Scientist: The target is the SWIRM domain of the Arabidopsis thaliana transcriptional adapter ADA2a: PRIYSGLDTWDVDGLLGADLLSETEKKMCNETRILPVHYLKMLDILTREIKKGQIKKKSDAYSFFKVEPSKVDRVYDMLVHKGIGDST

The starting antibody Fv, numbered sequentially along each chain, is: VH: EVQLVQSGAEVKKPGASVKVSCKASGYTSVLQVIHWVRQAPGQGLEWIGGINLLSDRTKYRRKFQGRVTMTADTSTSTVYMELSSLRSEDTAVYYCTRYVLLGFHLALAYWGQGTLVTVSS VL: DVQVTQSPSSLSASVGDRVTITCRSSQSNSPDQGKYNLSWYLHKPGKAPQLLIYGASNRASGVPDRFSGSGSGTDFTLTISSLQPEDFATYYCLQTTVSQYTFGQGTKVEIK

Co-folded model of the target and the binder:
């Protein structure tokens, strides 16, 4: 399998949803050990809650997910790159 | 409300091309992918290909490569599927369908009404 | 290419019967690797297909409780616990991978 528990072997190529991601997004998923479909779900949740006004800054997002804040930060930054949400 | 509205029925001769449109509305997601699926008379559902509306990236079933082109007009939220060099076996109802994320799974949850394409001499 | 085979190709049953349809994939995937997704669709003549089950076992919104899905690896089932008159239709499974979207050939369910 292309995904292992080891740090050096996380590779999302060939996983469901990977072909929907840019190379930058794949790199981020590999670095943070996030599956493509989980990443896409996080983006959808962030987008929805930003538009509803429940998330106004990056740290507001932490309570919506059970992953480390550092992973949430990386996904939030990707969403800002797509033109959604506040860069600060 | 999520809607996919397709263009009307077409009658074509063998060797011609057909271009079917699909106007998408009401779906809020970073995932903006439309697939096309057809059903010929007496046959099952057959995936043709898909297009990402935001990137214009396409993916086609191998048997259709060279004959199918999918494009998107993001200003009108409309995708198009063009099939060339038509044969009688291309007679089918053609559906556009939206690929959505449900939980942590991807599925074809919303479907257009279908467009009948008839290829006859 | 992945091959997906449904069984049976058709069946006749009475209202109230339990109906089981199987879907077999030529490709076995580890469920914990995110490489494989299986969904079920209902299709009636003159209507668009309708999603019934996603992720092998999750009912889509609005789908009655009598529909359930199960399975893993290469073998999956759709069960209709008590067949209703409106369930006369053709049922399809769909296996998705990163690059392939393969429907089974369909199972036509006829009400006797």
């Amino acid at each position: 399998p292309r995904i292992y528990s080891g740090l050096d072997t996380w590779d999302v190529d060939g996983l469901l949803g990977a072909d929907l991601l840019s190379e930058t997004e794949k790199k981020m998923c590999n670095e943070t050990r996030i599956l493509p479909v989980h990443y896409l779900k996080m983006l959808d949740i962030l987008t929805r809650e930003i538009k509803k006004g429940q998330i106004k800054k990056k740290s507001d997002a932490y309570s919506f997910f059970k992953v480390e804040p550092s992973k949430v930060d990386r996904v939030y930054d990707m969403l800002v790159h797509k033109g959604i949400g506040d860069s600060t | 409300e999520v809607q996919l509205v397709q263009s009307g029925a077409e009658v074509k001769k063998p060797g011609a091309s057909v271009k079917v449109s699909c106007k998408a509305s009401g779906y809020t997601s970073v995932l903006q992918v439309i697939h096309w699926v057809r059903q010929a008379p007496g046959q099952g559902l057959e995936w043709i290909g898909g297009i990402n509306l935001l990137s214009d990236r396409t993916k086609y079933r191998r048997k259709f490569q060279g004959r199918v082109t999918m494009t998107a007009d993001t200003s009108t939220s409309t995708v198009y599927m063009e099939l060339s060099s038509l044969r009688s076996e291309d007679t089918a109802v053609y559906y556009c369908t939206r690929y959505v994320l449900l939980g942590f799974h991807l599925a074809l949850a919303y479907w257009g009404q279908g467009t009948l394409v008839t290829v006859s001499s | 290419d992945v091959q997906v085979t449904q069984s049976p190709s058709s069946l006749s049953a009475s209202v109230g019967d339990r109906v089981t349809i199987t879907c077999r994939s030529s490709q076995s995937n580890s469920p914990d690797q995110g490489k494989y997704n299986l969904s079920w669709y209902l299709h009636k003549p003159g209507k668009a297909p309708q999603l019934l089950i996603y992720g092998a076992s999750n009912r889509a919104s609005g789908v009655p409780d009598r529909f359930s899905g199960s399975g893993s690896g290469t073998d999956f089932t759709l069960t209709i616990s008590s067949l209703q008159p409106e369930d006369f239709a053709t049922y399809y499974c769909l296996q998705t991978t990163v690059s392939q979207y393969t429907f089974g050939q369909g199972t036509k369910v006829e009400i006797k």

Colleague: All the structures and binding outcomes here are computed, not measured.

Scientist: With H: and L: marking the heavy and light chains, and target residues unprefixed, what is the expected effect of H:L31V?

Colleague: Binding is likely much improved, and this mutant becomes the working design. In CDR-H1, H:L31 rests against L20 alone. Valine touches both L20 and L40, and its neighbour H:V30 now reaches L40 too. The shorter side chain probably lets the loop settle closer to these leucines while keeping the contact hydrophobic.

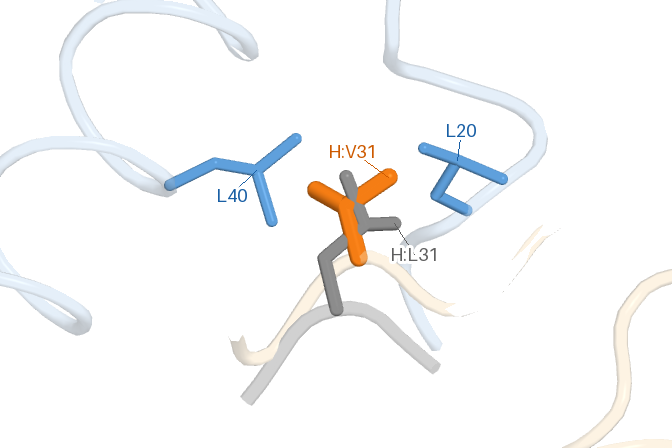
H:L31V beside L20 and L40, with the old side chain gray, the new one orange and target residues blue. Each close-up shows one of several predicted models, with close polar atoms joined by dashes; only those that persist from model to model count as bonds in the text.

Scientist: Is L:Q33S favourable or unfavourable for binding?

Colleague: Neither; it is predicted to be neutral, so glutamine stays. This CDR-L1 residue grazes I3 and L15 as glutamine, and Y4 and L15 as serine. Hydrogen bonds appear elsewhere to Y4, S5 and D19, while L:K35 leaves L15, with no net benefit.

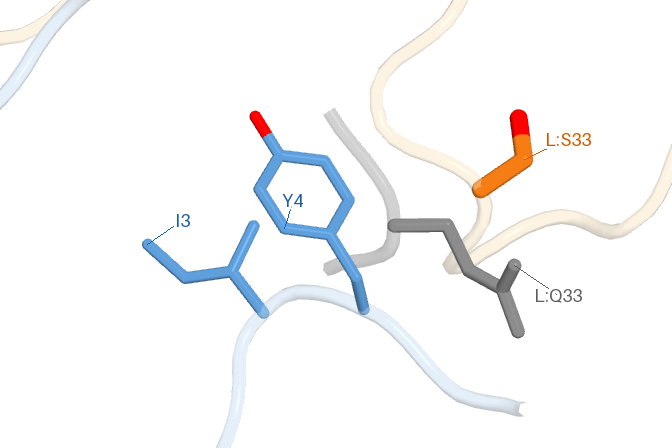
L:Q33S with target residues I3 and Y4.

Scientist: If we make H:F104Y/L:Q33L, should we expect to lose affinity?

Colleague: No, predicted affinity holds, though neither mutation is carried forward. In CDR-H3, H:Y104 lies against V37, H38 and K41 just as phenylalanine does, suggesting that the ring does the work. L:L33 packs against Y4 and hydrogen-bonds to it through its own backbone, without evident gain.

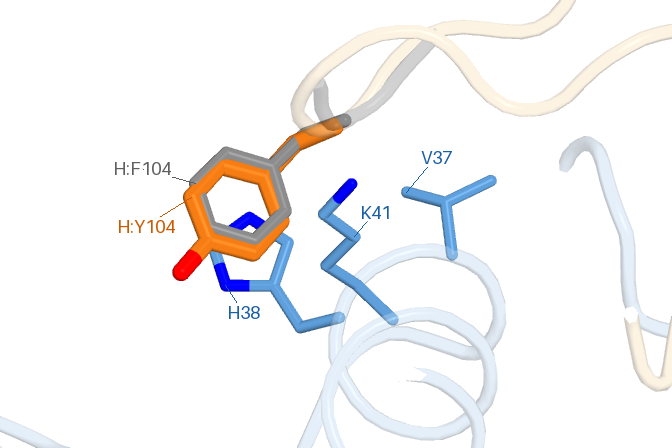
H:F104Y with target residues V37, H38 and K41.

Scientist: Is L:Q33W likely to strengthen binding?

Colleague: No, it is probably neutral in the model, and the working design stands. Tryptophan trades faint contacts with I3 and L15 for packing against P1, while H:L106 shifts from V37 to L16. The position seems indifferent to side-chain size.

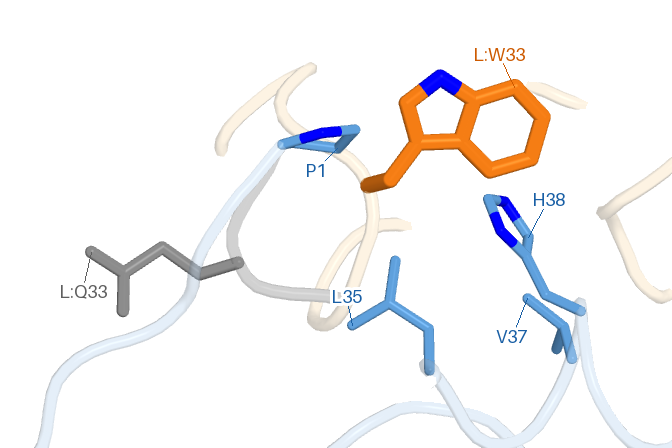
L:Q33W near P1, L35, V37 and H38, with the old binder laid onto the new pose.

Scientist: Is L:V98H predicted to be a gain-of-affinity substitution?

Colleague: No, computed affinity is about unchanged, so valine stays. In CDR-L3 it touches G14 and L15, whereas histidine finds no stable partner. Other contacts rearrange, with H:L106 losing V37 but gaining L16 and L20, which may compensate.

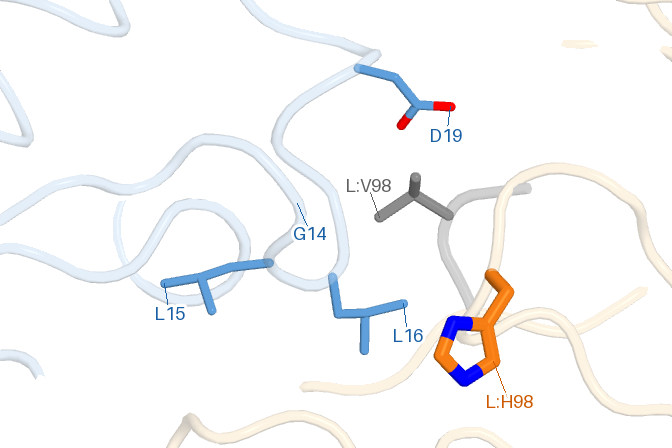
L:V98H with target residues G14, L15, L16 and D19.

Scientist: How is H:V30R/H:G103E expected to compare with the working design?

Colleague: Binding is predicted to be impaired, and the pair is dropped. H:V30 sits against L40 and L43, its backbone hydrogen-bonded to D44. Arginine keeps L43 and forms a salt bridge with E25, but gives up L40 and D44 and brings its positive charge close to K82. H:V31 also loses L40. In CDR-H3, H:E103 only brushes K41, as glycine does. The contacts point to arginine as the cause, though the two mutations are not separated.

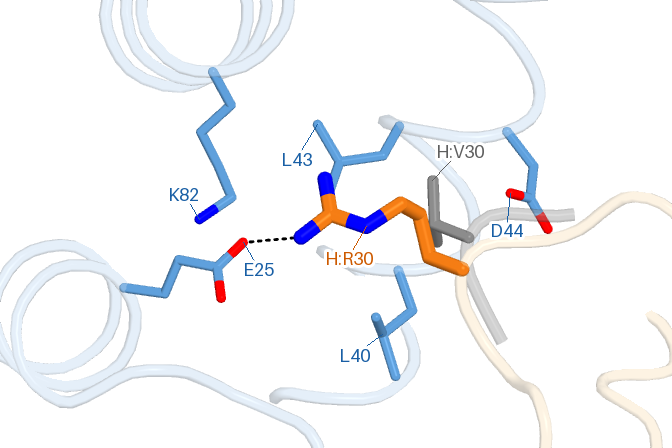
H:V30R with target residues E25, L40, L43, D44 and K82.

Scientist: Would H:V30I be favourable or unfavourable?

Colleague: Unfavourable, by the prediction, so valine remains. Isoleucine retains L43 and the backbone bond to D44 but loses L40. Farther away, the H:K59 salt bridge to D19 and the L:G34 backbone bond to L16 disappear, although a few other contacts form. The extra methyl group may shift how this particular design sits on the target.

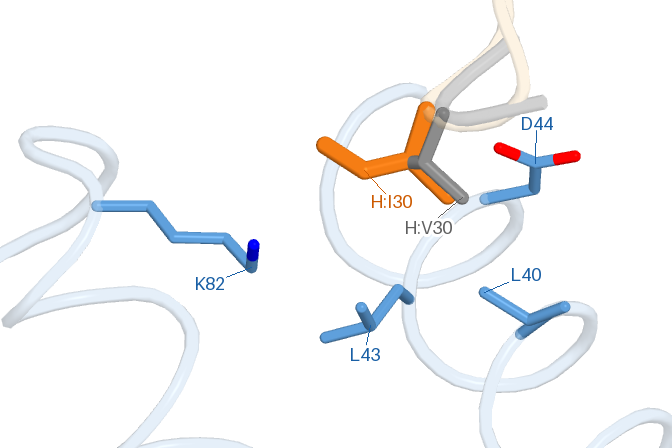
H:V30I with target residues L40, L43, D44 and K82.

Scientist: Does H:V30T/H:V31G cost us predicted affinity?

Colleague: Yes, it falls sharply in the model, and both valines stay. Together they cover L20, L40 and L43. The mutant has no reliable bound structure, so its contacts cannot be described. Plausibly, adding a hydroxyl at one position and deleting the side chain at the next removes too much hydrophobic surface, but the blame cannot be divided.

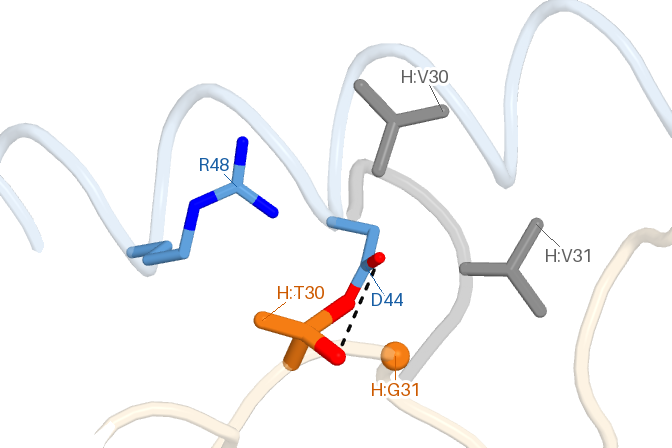
H:V30T/H:V31G near D44 and R48, with the old binder laid onto the new pose.

Scientist: Is L:G34I likely to tighten binding?

Colleague: Yes, a slight gain is predicted, and it joins the working design. Glycine in CDR-L1 offers only a backbone-to-backbone hydrogen bond with L16. Isoleucine preserves that bond and adds packing against L15 and L35, presumably burying a little more nonpolar surface.

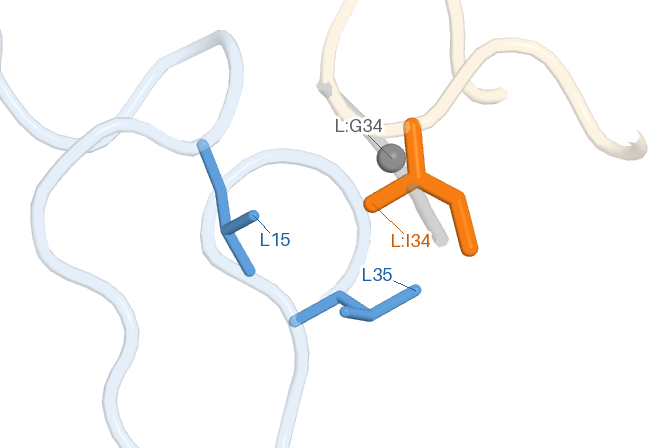
L:G34I with target residues L15 and L35.

Scientist: Does L:I34D raise the modelled affinity?

Colleague: No, it is expected to stay level, so isoleucine is retained. Aspartate keeps L35 and the L16 backbone bond, loses L15, and forms a salt bridge with R2, which L:Q33 also hydrogen-bonds. These polar contacts may offset the lost packing.

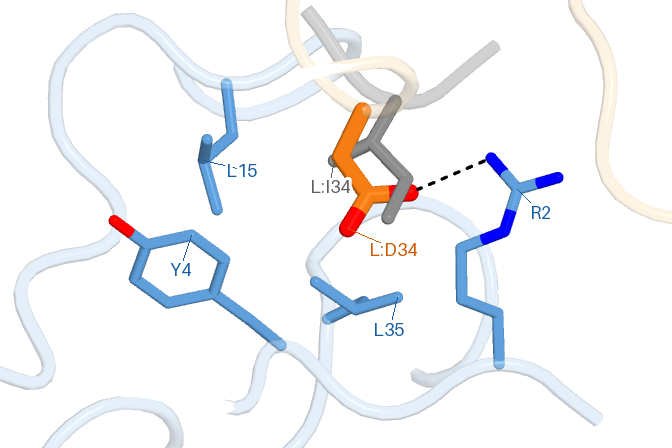
L:I34D with target residues R2, Y4, L15 and L35.

Scientist: What is the expected outcome of H:S55Y/H:Y99L?

Colleague: Predicted binding is slightly improved, and both mutations enter the working design. In CDR-H2, H:S55 has no lasting contact, whereas tyrosine is long enough to lie against L21 and S22 and hydrogen-bond to E25 and K82. In CDR-H3, H:Y99 only skims L16, while leucine packs against L20. H:R57 also gains bonds to the backbone of D19 and L21, and H:L106 gains L16, though L:K35 loses L15. Either mutation, or both, could supply the gain.

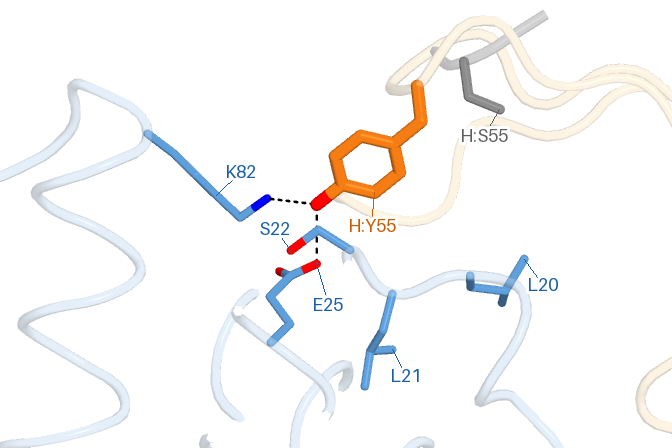
H:S55Y with target residues L20, L21, S22, E25 and K82.

Scientist: Does L:I34G/L:Y36F help or hurt?

Colleague: Neither; the prediction is neutral, and the working design is unchanged. Glycine gives up L15 and L35 but keeps the backbone bond to L16, and either aromatic residue at L:36 hardly reaches L16. This suggests that the advantage of L:I34 is marginal, although the second mutation clouds the comparison.

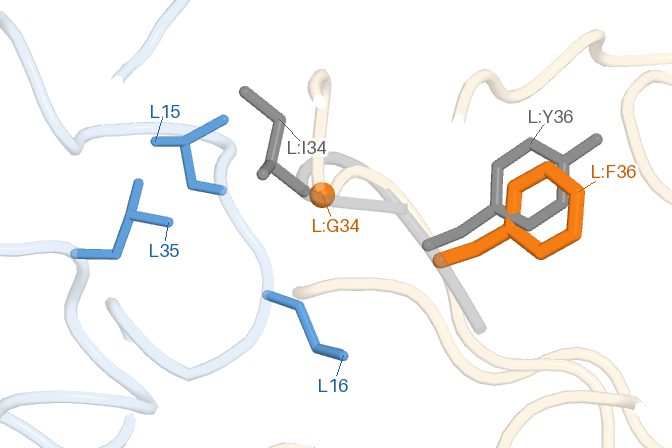
L:I34G/L:Y36F with target residues L15, L16 and L35.

Scientist: If we make H:S29N/H:N52F, is affinity expected to drop?

Colleague: Yes, predicted affinity falls, so the pair is set aside. H:S29 in CDR-H1 hydrogen-bonds to D44, which asparagine scarcely touches. In CDR-H2, H:F52 turns glancing contacts with D19 and L20 into packing. However, both H:V30 and H:V31 lose L40, and the H:V30 backbone bond to D44 breaks, even as H:Y27 gains a bond there. CDR-H1 seems to be unseated, and either mutation could be responsible.

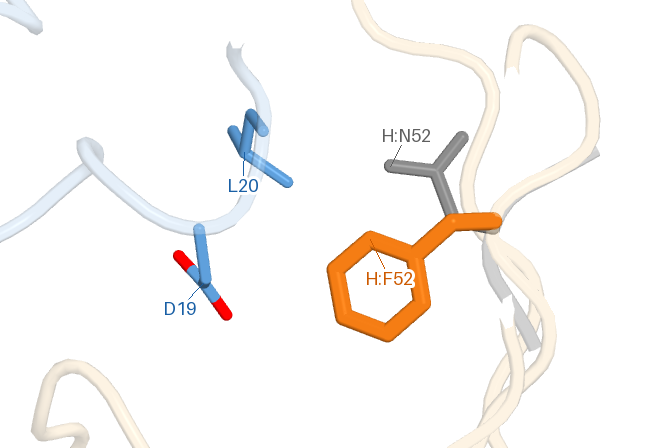
H:N52F with target residues D19 and L20.

Scientist: Is H:Y55K likely to bind more strongly?

Colleague: No, it is modelled as neutral, and tyrosine stays. Lysine keeps L21 and forms a salt bridge with E25, but loses S22 and replaces the hydrogen bond to K82 with a close approach of like charges. The H:K59 salt bridge also goes. Attraction and repulsion may roughly cancel at a site where an uncharged hydroxyl can serve both E25 and K82.

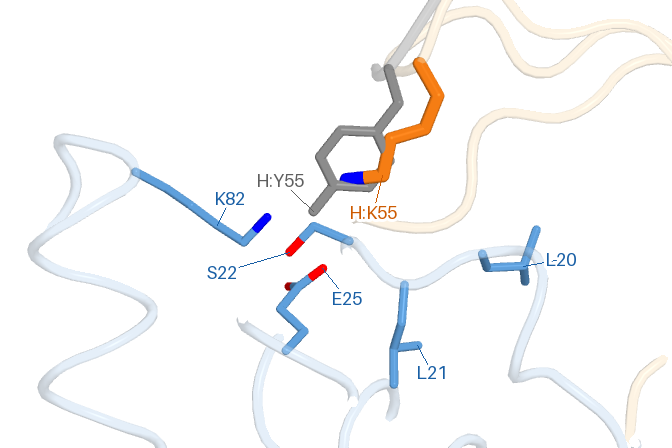
H:Y55K with target residues L20, L21, S22, E25 and K82.

Scientist: Should H:K59S bring a gain in computed affinity?

Colleague: No, the prediction is essentially unchanged, and lysine is kept. Serine removes this CDR-H2 residue's salt bridge with D19 and makes no steady contact of its own. The ion pair appears dispensable, perhaps because water competes well for both charges.

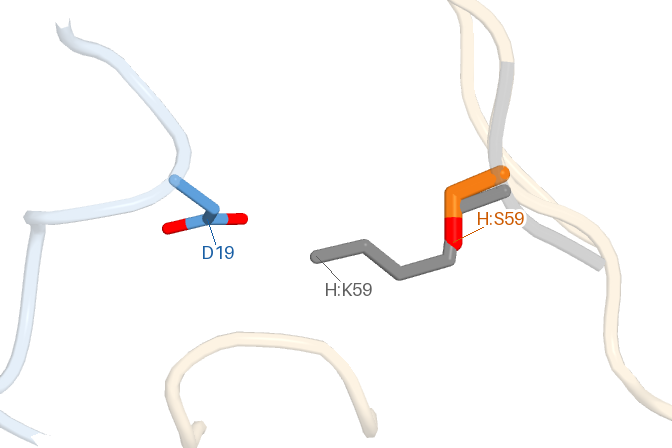
H:K59S with target residue D19.

Scientist: What should we expect from H:L54T/L:N37S?

Colleague: Binding is predicted to be comparable, and neither mutation is adopted. Position H:54 in CDR-H2 only grazes K82 with either side chain, and serine at L:37 in CDR-L1 touches L16 as asparagine does. H:V30 loses L40 and L:V98 loses A18 at no apparent cost, so one missing contact need not signal a poorer design.

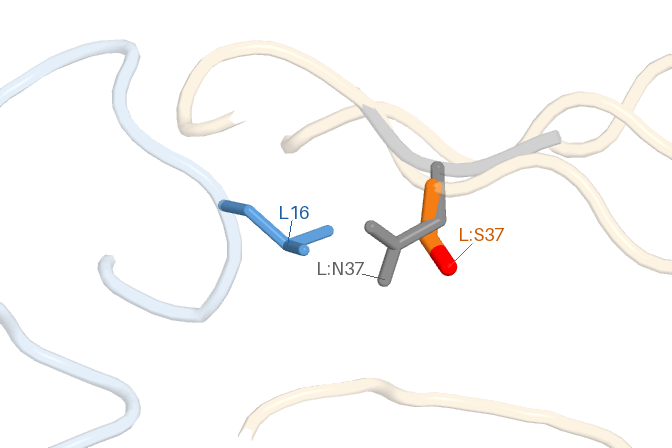
L:N37S with target residue L16.

Scientist: Is H:L106N favourable or unfavourable?

Colleague: It is predicted to be strongly unfavourable, so leucine stays. From CDR-H3, H:L106 spans L16, L20 and V37. Asparagine manages only a faint touch on L16, while H:L101 loses V37 and K41, and H:V30 loses L40. A polar amide probably cannot replace its hydrogen bonds to water among these nonpolar side chains, and the surrounding packing loosens with it.

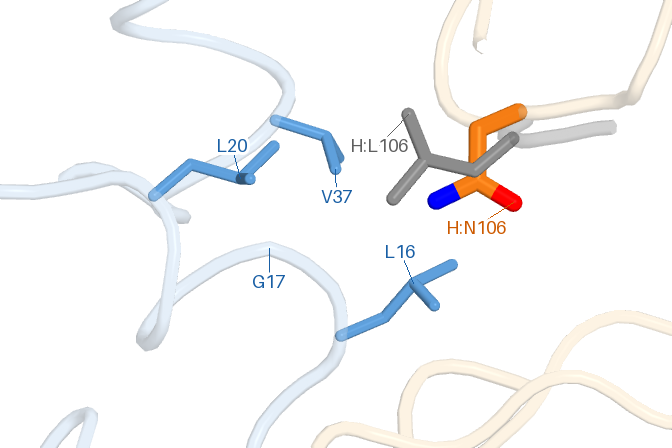
H:L106N with target residues L16, G17, L20 and V37.

Scientist: Would we lose modelled affinity with H:R57K?

Colleague: No, it is expected to hold, though the working design keeps arginine. H:R57 in CDR-H2 hydrogen-bonds to the backbone of D19 and L21, and lysine merely brushes both. Those bonds seem to add little, although this mutant does not test whether the positive charge matters.

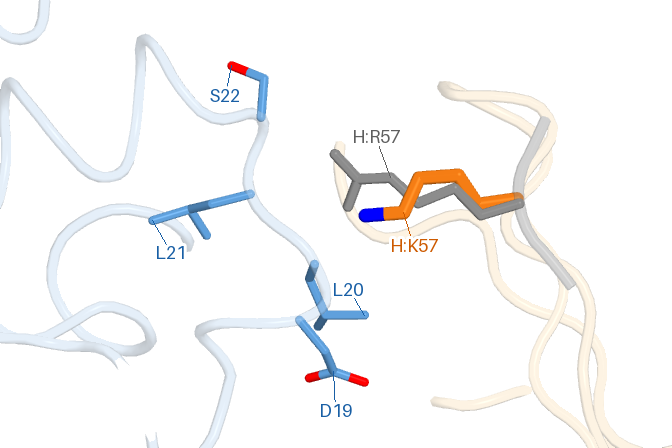
H:R57K with target residues D19, L20, L21 and S22.

Scientist: Is H:V30I likely to strengthen binding in the current working design?

Colleague: No, here it is predicted to be neutral, and valine stays. Isoleucine keeps L40, L43 and the backbone bond to D44, and adds K82. In the earlier background it loses L40 and fares worse, so tolerance of the extra bulk seems to depend on the rest of the interface.

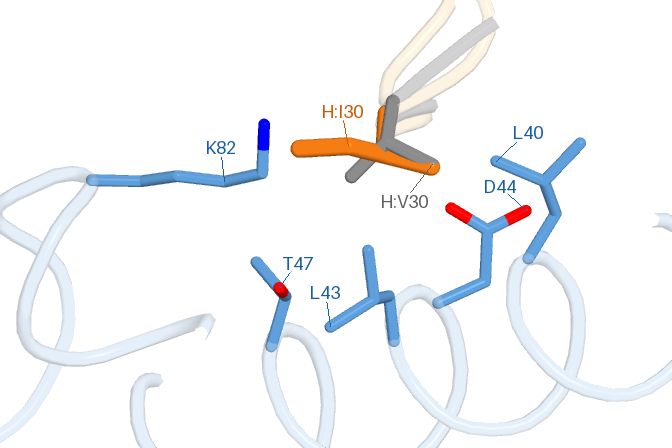
H:V30I with target residues L40, L43, D44, T47 and K82.

Scientist: Which design comes out best overall?

Colleague: The one carrying H:L31V/H:S55Y/H:Y99L/L:G34I. It is predicted to bind far better than the start, with a confidently modelled interface. Its sequence is: VH: EVQLVQSGAEVKKPGASVKVSCKASGYTSVVQVIHWVRQAPGQGLEWIGGINLLYDRTKYRRKFQGRVTMTADTSTSTVYMELSSLRSEDTAVYYCTRLVLLGFHLALAYWGQGTLVTVSS VL: DVQVTQSPSSLSASVGDRVTITCRSSQSNSPDQIKYNLSWYLHKPGKAPQLLIYGASNRASGVPDRFSGSGSGTDFTLTISSLQPEDFATYYCLQTTVSQYTFGQGTKVEIK

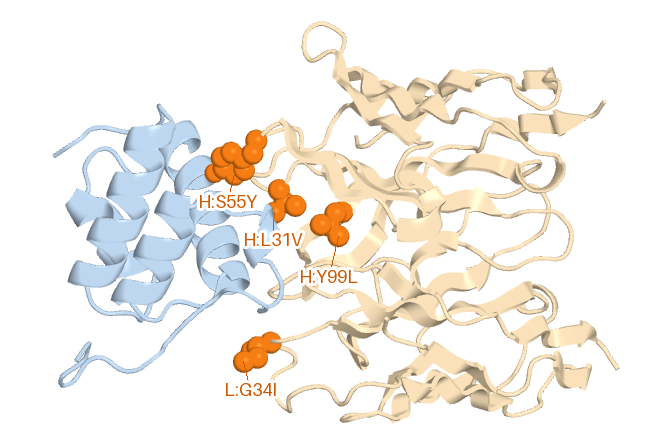
The whole final complex, with the target pale blue, the binder pale orange and side chains that differ from the start as orange spheres.

Scientist: So what does this target want from a binder?

Colleague: The predictions favour well-fitted hydrophobic side chains over L16, L20, V37, L40 and L43. That means compact valines at H:30 and H:31 and leucine at H:106, with H:L101 and an aromatic ring at H:104 covering the helix from V37 to K41. H:S29 and the H:V30 backbone hold D44 alongside this patch.

Smaller predicted gains come from tyrosine at H:55 together with leucine at H:99, and from isoleucine at L:34, whose backbone pairs with L16. There is more freedom at L:33, L:98, H:57 and H:59, where the tested mutations change contacts to little effect.

The predictions argue against a polar residue at H:106, leucine at H:31, or stripping the hydrophobic surface from the two valines. They also give no reason to enlarge H:30, or to trade its fit against L40 and D44 for a new salt bridge.